User: The target is a putative hypoxanthine phosphoribosyltransferase from Methanosarcinales.

Target sequence: MRQESLVTKYDYDFENDSIFFYGSNKKYRSSIDLDGIILDIGEDDQIMAIEILDASNRFNLAKEDLRNIKYFEARIEVSEENIRLTMKMSVNKRNKLVDKGLDALGLNSINLPISTQGIELNC

Starting antibody Fv, numbered sequentially along each chain: VH: QVQLVQSGAEVKKPGASVKVSCKASGYTFTNNAINWMRQAPGQGLEWMGWIRVAIGYETYADKFQGRVTFTLDTSISTAYMELSRLRSDDTAVYYCARGPGGSSLYLEYWGQGTLVTVSS VL: DVVMTQSPLSLPVTLGQPASISCRSSQSLLNSSGKNKLHWYLQKPGQSPQLLIYLGSNRASGVPDRFSGSGSGTDFTLKISRVEAEDVGVYYCMQAVQGRITFGQGTKLEIK

Predicted structure:
């Protein structure tokens, strides 16, 4: 079952090449690092923010393109042992939408309950 | 380049509060967590907590919960750490530091430190 | 909290000789992708700490290649292949799993 969007904003740090999707009203509990894709977890064990380090290289985009994100979607699948993250993003490049995807897999290191969570942001 | 510049040394009496500032430059302030550490004379480094600048998510080390508050003034790219009900064992150099992006994976840039002395 | 234990706490070394510092954590420092969230800092006398090694084994910018980090999970080692006078100071290991930080007690390196 998909949840409604839990984030309302993004910010792109051009100098450090990181994207931060945020704006949840949750209280922070912990973070999980999926090799430079950081999931911030709220006290309700739900995802409250996503930070993507080295973002231009990961998405194979120019840094300038990341100033023009129009859509972001993430699905987070938590199993007993693993967390699977599937992301889709659209940027406006020269008045044309360009779509990119990124997957990550890591350990369920803080023993989150089995769940499926969704995040969606329209810019 | 990236710089973190802290406020000057302070002398306080037991029971008072101190507020240390950390002014950031050379990057987009809203994208980073600011970490706070302290170091008593002759002692090791001790983490006090961090604040994510964008919305002010914060977490505090258990030892300081209830006595420390992190705040921000994003209009001047400045983070603050306020420690209340000071005791003599709070005498230390206080540092701010940040890591890559908004994460606290490792602390790449450090402020110069602020000596706070608590004495009667 | 994750407890970080360094040994030795005091390390007198003859100039030009190797040095080794151990760091042990009370729980695994592997992140969800299998990388170790263990970092090393040097604090020279009168200075702020500076990053030496990040993510277990990566040298920070400007750090000489005589410094190396190794280990995984709970046991980590910082090695200096040939100690120089500018290496004097206090070395700290640091963990940053789950969004919380703890430091080791520090190892004071001195030239004897």
């Amino acid at each position: 079952m998909r949840q409604e969007s839990l984030v309302t904003k993004y910010d792109y740090d051009f100098e450090n090449d990181s994207i931060f999707f945020y704006g949840s009203n949750k209280k922070y509990r912990s973070s999980i690092d999926l090799d430079g894709i950081i999931l911030d977890i709220g006290e309700d064990d739900q995802i409250m923010a996503i930070e993507i380090l080295d973002a231009s290289n990961r998405f194979n985009l120019a840094k300038e393109d990341l100033r023009n994100i129009k859509y972001f979607e993430a699905r987070i699948e938590v199993s007993e042992e693993n967390i699977r993250l599937t992301m889709k993003m659209s940027v406006n490049k020269r008045n044309k939408l360009v779509d990119k995807g990124l997957d990550a897999l890591g350990l369920n290191s803080i023993n989150l309950p089995i769940s499926t969570q969704g995040i969606e942001l329209n810019c | 380049q990236v710089q973190l510049v802290q406020s000057g040394a302070e002398v306080k009496k037991p029971g008072a509060s101190v507020k240390v500032s950390c002014k950031a430059s050379g990057y987009t302030f809203t994208n980073n967590a600011i970490n706070w550490m302290r170091q008593a004379p002759g002692q090791g480094l001790e983490w006090m907590g961090w604040i994510r600048v964008a919305i002010g998510y914060e977490t505090y080390a258990d030892k300081f919960q209830g006595r420390v508050t992190f705040t921000l003034d994003t209009s001047i790219s400045t983070a603050y750490m306020e420690l209340s009900r000071l005791r003599s064992d709070d005498t230390a150099v206080y540092y701010c530091a940040r890591g890559p992006g908004g994460s606290s994976l490792y602390l790449e840039y450090w402020g110069q430190g602020t000596l706070v002395t608590v004495s009667s | 909290d994750v407890v970080m234990t360094q040994s030795p706490l005091s390390l007198p070394v003859t100039l030009g000789q190797p040095a080794s510092i151990s760091c042990r954590s009370s729980q695994s420092l592997l992140n969800s992708s299998g990388k170790n969230k263990l970092h090393w800092y040097l604090q020279k006398p009168g200075q702020s700490p500076q990053l030496l090694i990040y993510l277990g084994s990566n040298r920070a910018s400007g750090v000489p290649d005589r410094f190396s980090g190794s280990g995984s999970g709970t046991d980590f080692t910082l090695k200096i292949s040939r100690v120089e006078a500018e290496d004097v100071g206090v070395y700290y290991c640091m963990q940053a799993v789950q969004g919380r930080i703890t430091f080791g007690q520090g190892t004071k390196l001195e030239i004897k």

All structures and binding outcomes here are computed, not measured.

What does light-chain p.Ser32Asn do?

Model: Ser32 lies against target Gly106 and hydrogen-bonds to the backbone of target Leu107. Predicted binding is essentially unchanged, so the starting design remains the reference. Asn32 keeps the Gly106 contact and bonds to the target's Leu105 backbone instead, apparently an even trade.

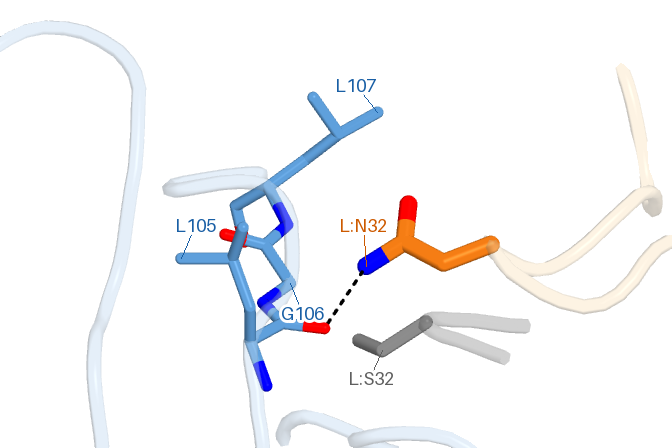
Light-chain p.Ser32Asn is shown near target Leu105, Gly106 and Leu107, with the old side chain gray, the new one orange and target residues blue. Throughout, dashed lines are the polar contacts of just the one model drawn; a bond that most other predictions lack is treated as absent in the text.

User: And light-chain p.Asn31Gln?

Model: Asn31 only grazes target Asp33, Asp35 and Leu107. This candidate ranks about level with the reference and is set aside. Gln31 still skims both aspartates. Light-chain Ser33 gains a hydrogen bond to target Asp35 while neighboring Ser32 loses its contacts, changes that may cancel.

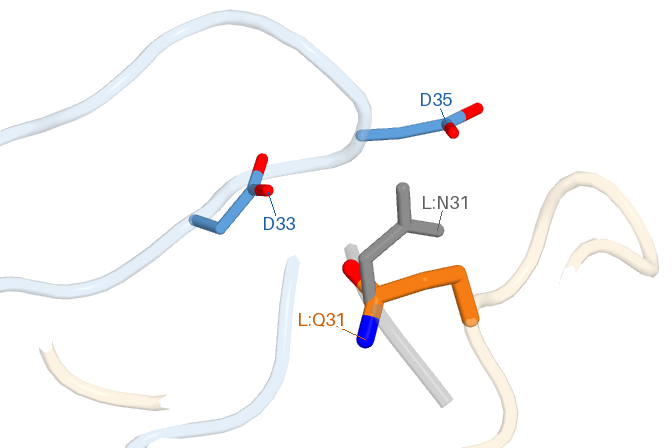
Light-chain p.Asn31Gln is shown beside target Asp33 and Asp35.

User: What about light-chain p.Gln98Asn?

Model: Gln98 touches target Ile110, and its backbone hydrogen-bonds to target Ser30 and Ser31. Computed binding holds steady, and the reference stays. Asn98 retains only the Ser31 bond, suggesting that the other contacts contribute little here.

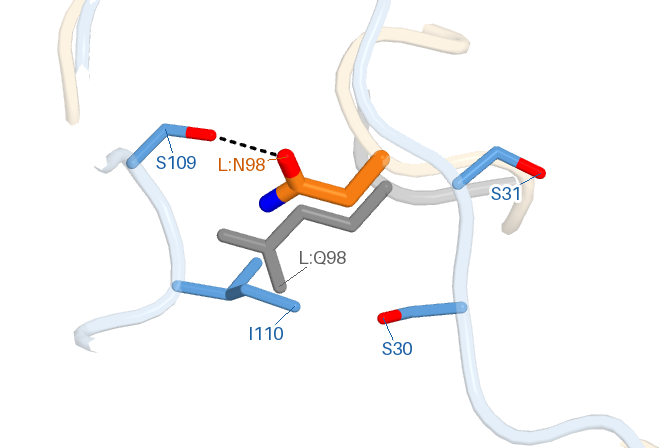
Light-chain p.Gln98Asn appears with target Ser30, Ser31 and Ile110.

User: How does heavy-chain p.Ile55Ala fare?

Model: Ile55, in CDR-H2, rests against target Tyr22. Predicted binding is much stronger, and this candidate becomes the reference. Ala55 meets both Phe20 and Tyr22 of the target, and heavy-chain Tyr57 now reaches target Asp40. A methyl group probably lets the loop settle against the aromatic strand surface better than branched isoleucine does.

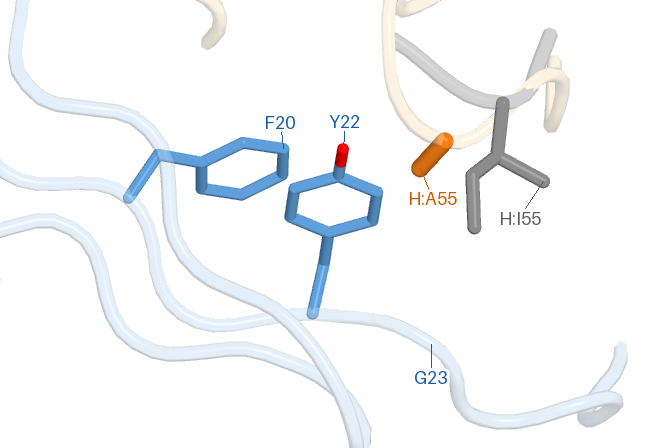
Heavy-chain p.Ile55Ala is drawn beside target Phe20 and Tyr22.

User: What happens with heavy-chain p.Asn31Asp and p.Thr59Met together?

Model: Asn31 hydrogen-bonds to target Asp13, and Thr59 contacts target Tyr28. The pair ranks lower and is dropped. Met59 keeps the Tyr28 contact, while Asp31 loses the hydrogen bond and puts negative charge near target Asp11 and Asp13. Repulsion is plausible, though neither replacement is tested alone.

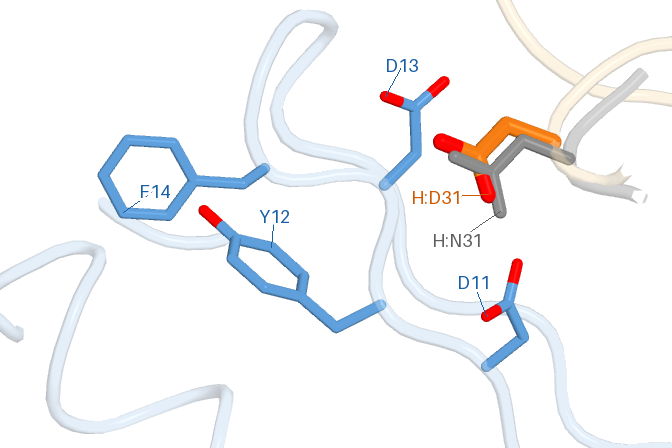
Heavy-chain p.Asn31Asp is shown near target Asp11 and Asp13.

User: And heavy-chain p.Ala54Thr?

Model: Ala54 sits against target Phe20 and Tyr22. Predicted binding is about the same, so alanine stays. Thr54 touches both rings too, so there seems to be room for a slightly larger side chain, without benefit.

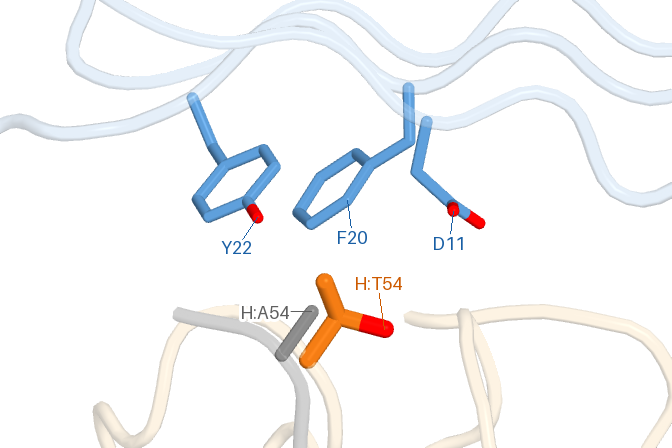
Heavy-chain p.Ala54Thr appears with target Asp11, Phe20 and Tyr22.

User: What about light-chain p.Asn31Gln combined with p.Lys37Tyr?

Model: In CDR-L1, Asn31 brushes target Asp33 and Asp35, and Lys37 forms a salt bridge with that same Asp33. Computed binding goes up, and both replacements enter the reference. Gln31 and Tyr37 lie against target Asp33, which hydrogen-bonds to light-chain Tyr37 and Ser33. Heavy-chain contacts shift too, with Arg52 losing its salt bridge to target Glu51. Closer packing around Asp33 may outweigh the lost charge pairs. Gln31 alone made no difference earlier, which points to Tyr37 or the combination.

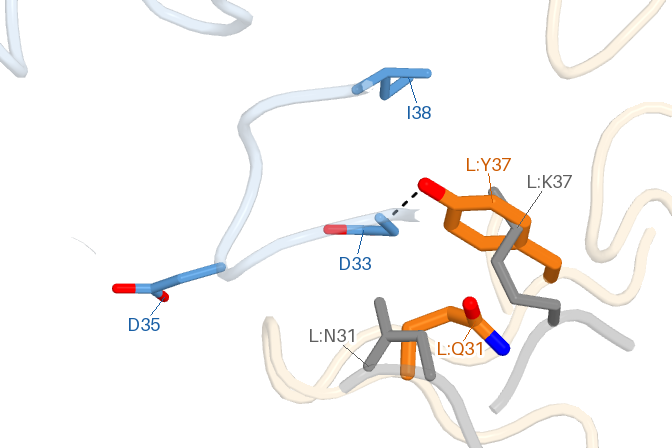
Light-chain p.Asn31Gln and p.Lys37Tyr are drawn with target Asp33, Asp35 and Ile38.

User: What does heavy-chain p.Tyr57Leu do?

Model: Tyr57 contacts target Tyr28, Asp40 and Met48, hydrogen-bonding to the aspartate. The candidate is a far poorer predicted binder and is not kept. Leu57 still meets Tyr28 and Met48 but loses Asp40, probably because it lacks tyrosine's reach and hydroxyl.

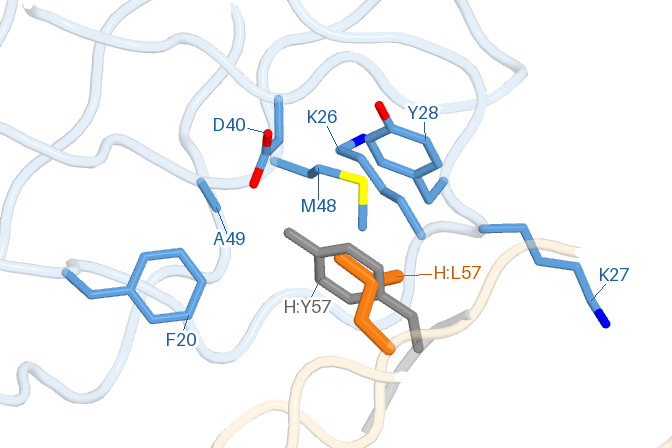
Heavy-chain p.Tyr57Leu is shown among target Tyr28, Asp40 and Met48.

User: And light-chain p.Tyr37Phe?

Model: Tyr37 leans on target Asp33 and hydrogen-bonds to it. Predicted binding is effectively unchanged, and the reference keeps tyrosine. Phe37 cannot make that bond but touches target Asp33 and Ile38, suggesting that the ring matters more than the hydroxyl.

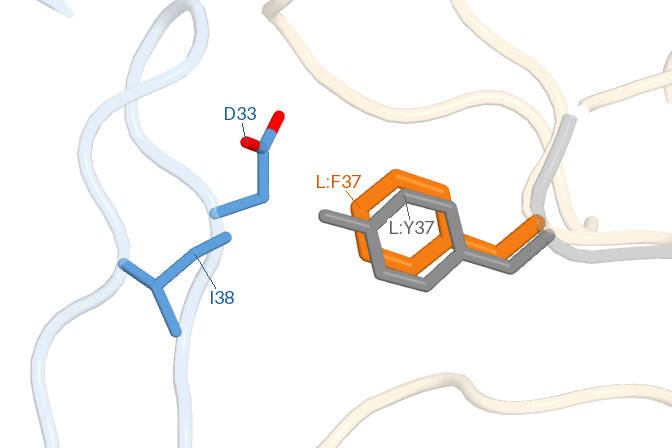
Light-chain p.Tyr37Phe appears beside target Asp33 and Ile38.

User: How do heavy-chain p.Arg52Ile and p.Ala54Trp fare together?

Model: Arg52 now forms a salt bridge with target Asp40, and Ala54 adjoins target Phe20 and Tyr22. Computed binding goes down sharply, so neither is kept. The complex cannot be modelled reliably, leaving the new contacts unknown. A lost charge pair and crowding by tryptophan are both possible causes.

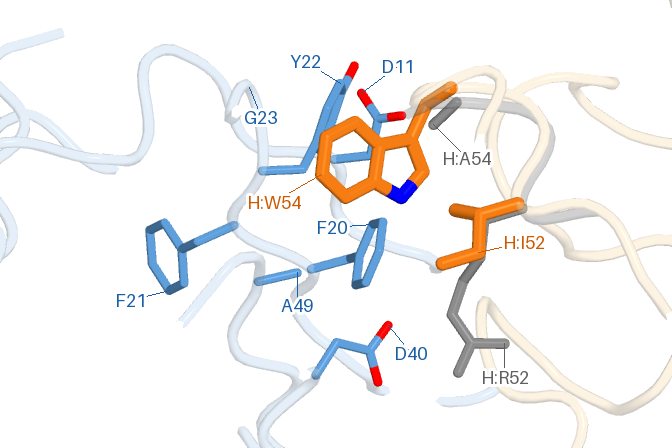
Heavy-chain p.Arg52Ile and p.Ala54Trp are overlaid on the reference pose near target Phe20, Tyr22 and Asp40.

User: What about heavy-chain p.Ala54Leu with p.Tyr57Trp?

Model: Ala54 touches target Phe20 and Tyr22, while Tyr57 engages target Tyr28, Asp40 and Met48. This candidate ranks far lower, and the reference stands. Leu54 trades Phe20 for target Asp11, and heavy-chain Ala55 loses Tyr22. Trp57 adds target Phe20 and Ala49 but makes no hydrogen bond to Asp40. The extra bulk may displace the loop, though the two effects cannot be separated.

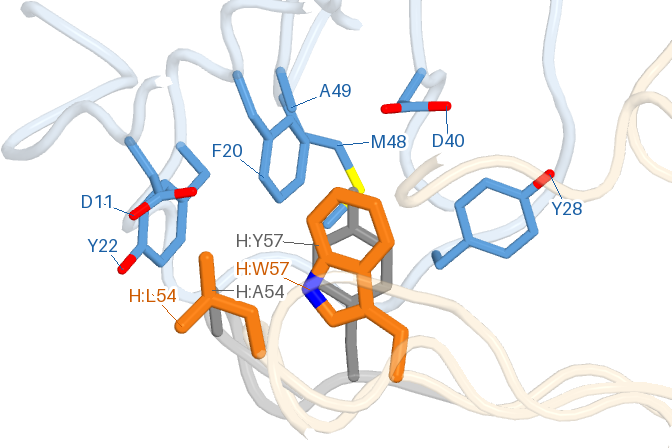
Heavy-chain p.Ala54Leu and p.Tyr57Trp are shown with target Asp11, Phe20, Tyr22, Tyr28 and Asp40.

User: And heavy-chain p.Arg52Ser alone?

Model: Arg52 pairs with the carboxylate of target Asp40. Predicted binding is much weaker, so arginine stays. Ser52 makes only glancing contact with target Phe20. This single replacement suggests that a long, positive side chain is important at this acidic patch.

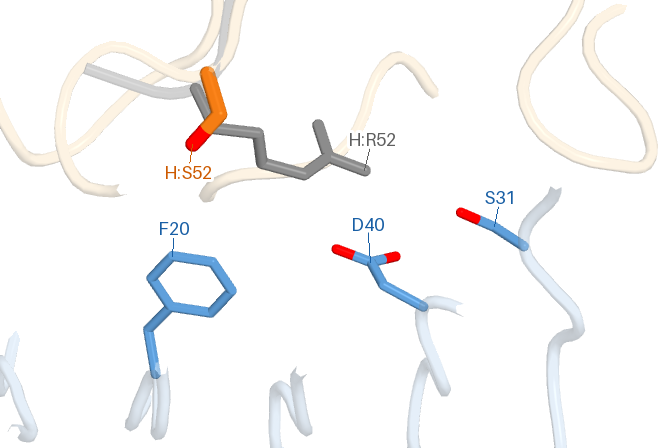
Heavy-chain p.Arg52Ser is drawn near target Phe20, Ser31 and Asp40.

User: What happens with heavy-chain p.Arg52Asn plus light-chain p.Ser33Arg?

Model: Arg52 bridges to target Asp40, while Ser33 hydrogen-bonds to target Asp33 and touches target Asp35. Predicted binding is greatly reduced, and the pair is discarded. Asn52 rests on target Phe20, and Arg33 gives up the Asp33 bond for a salt bridge with Asp35. That new bridge apparently cannot make up for the one lost at Asp40, though Arg33 could carry its own cost.

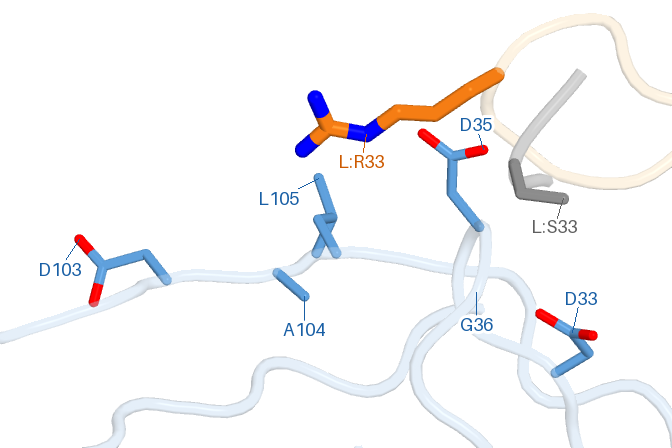
Light-chain p.Ser33Arg appears near target Asp33 and Asp35.

User: What about light-chain p.Gly99Ala?

Model: Gly99, in CDR-L3, scarcely reaches target Tyr28 and Ser31. The candidate ranks lower, so glycine stays. Ala99 has the same faint contacts, which do not explain the result. It may alter the loop's shape, since contacts shift elsewhere, with light-chain Gln31 losing target Asp33.

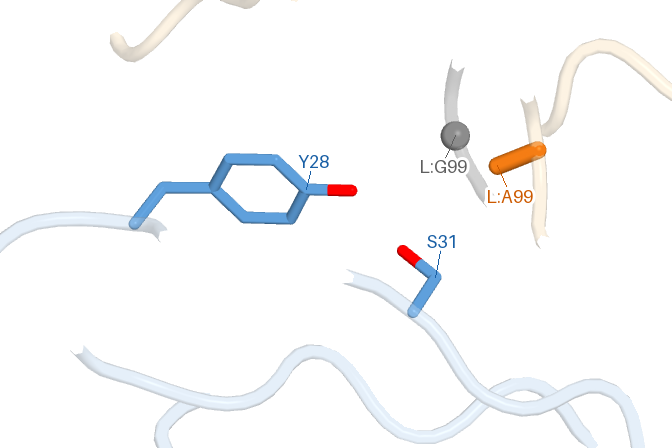
Light-chain p.Gly99Ala is shown beside target Tyr28 and Ser31.

User: And heavy-chain p.Gly102Phe?

Model: Gly102, in CDR-H3, hydrogen-bonds through its backbone to target Glu51. This candidate is a better predicted binder and becomes the reference. Phe102 preserves that bond and lies against target Asp11, Asp13, Ser18, Phe20 and Glu51. Its ring probably covers strand surface that glycine leaves open. Heavy-chain Asn31 also takes over the Asp13 hydrogen bond from neighboring Asn32.

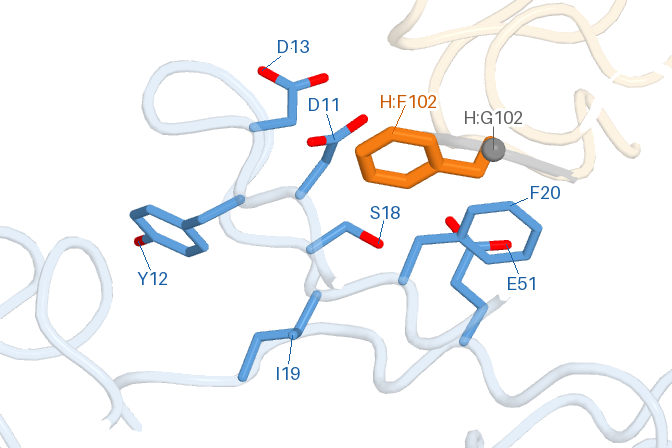
Heavy-chain p.Gly102Phe is drawn among target Asp11, Asp13, Ser18, Phe20 and Glu51.

User: How does heavy-chain p.Tyr57Thr fare with light-chain p.Ser33Phe?

Model: Tyr57 bonds to target Asp40 and touches Tyr28 and Met48; Ser33 bonds to target Asp33 and touches Asp35. Computed binding goes down, and neither is adopted. Thr57 keeps only Tyr28, and Phe33 only Asp35. Losing hydroxyl bonds to the aspartates likely matters, but each replacement's share is unknown.

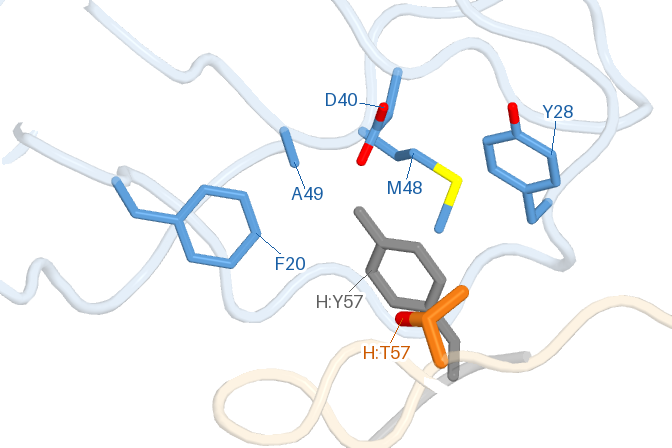
Heavy-chain p.Tyr57Thr appears with target Tyr28, Asp40 and Met48.

User: What does heavy-chain p.Ser103Gly do?

Model: Ser103 hydrogen-bonds to target Glu51 through both backbone and side chain. Predicted binding is weaker, so serine stays. Gly103 hardly meets Glu51, and heavy-chain Leu105 loses contact with target Ile38. The hydroxyl probably helps anchor CDR-H3.

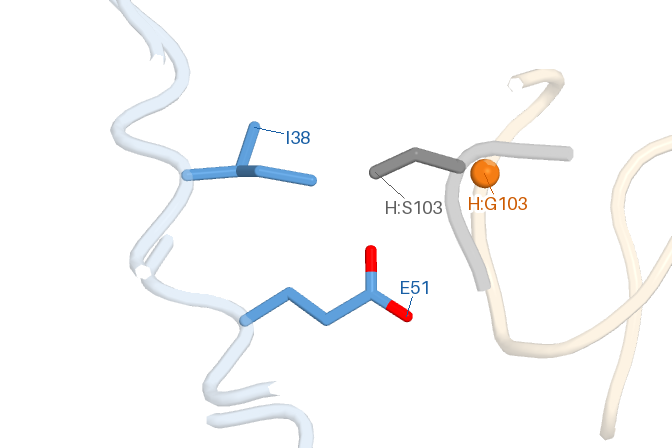
Heavy-chain p.Ser103Gly is shown near target Ile38 and Glu51.

User: Which candidate ranks highest overall?

Model: The one carrying heavy-chain p.Ile55Ala and p.Gly102Phe with light-chain p.Asn31Gln and p.Lys37Tyr. Its predicted binding is far stronger than the starting design's, and its interface is modelled with confidence.

Its sequence: VH: QVQLVQSGAEVKKPGASVKVSCKASGYTFTNNAINWMRQAPGQGLEWMGWIRVAAGYETYADKFQGRVTFTLDTSISTAYMELSRLRSDDTAVYYCARGPGFSSLYLEYWGQGTLVTVSS VL: DVVMTQSPLSLPVTLGQPASISCRSSQSLLQSSGKNYLHWYLQKPGQSPQLLIYLGSNRASGVPDRFSGSGSGTDFTLKISRVEAEDVGVYYCMQAVQGRITFGQGTKLEIK

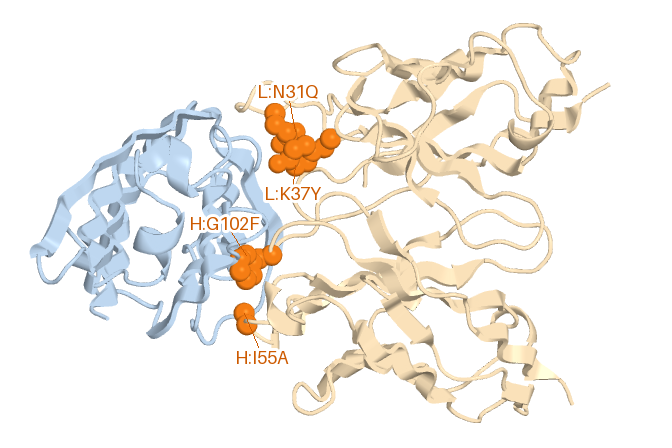
The whole complex shows the target in pale blue and the binder in pale orange, with side chains that differ from the start as orange spheres.

User: What does this target want from a binder?

Model: The predictions favor a close fit to its exposed aromatic rings, with partners for the acids around them. On the heavy chain, that means positive Arg52 and hydroxyl-bearing Tyr57 at target Asp40, small residues at 54 and 55 against target Phe20 and Tyr22, an aromatic ring at 102, and Ser103 bonding to target Glu51. On the light chain, they favor tyrosine or phenylalanine at 37, alongside Gln31, against target Asp33, and glycine at 99.

They disfavor shortening heavy-chain 52, 57 or 103, or placing isoleucine at 55. Bulk at heavy-chain 54 and negative charge at heavy-chain 31 also look unfavorable, though that evidence comes only from paired replacements.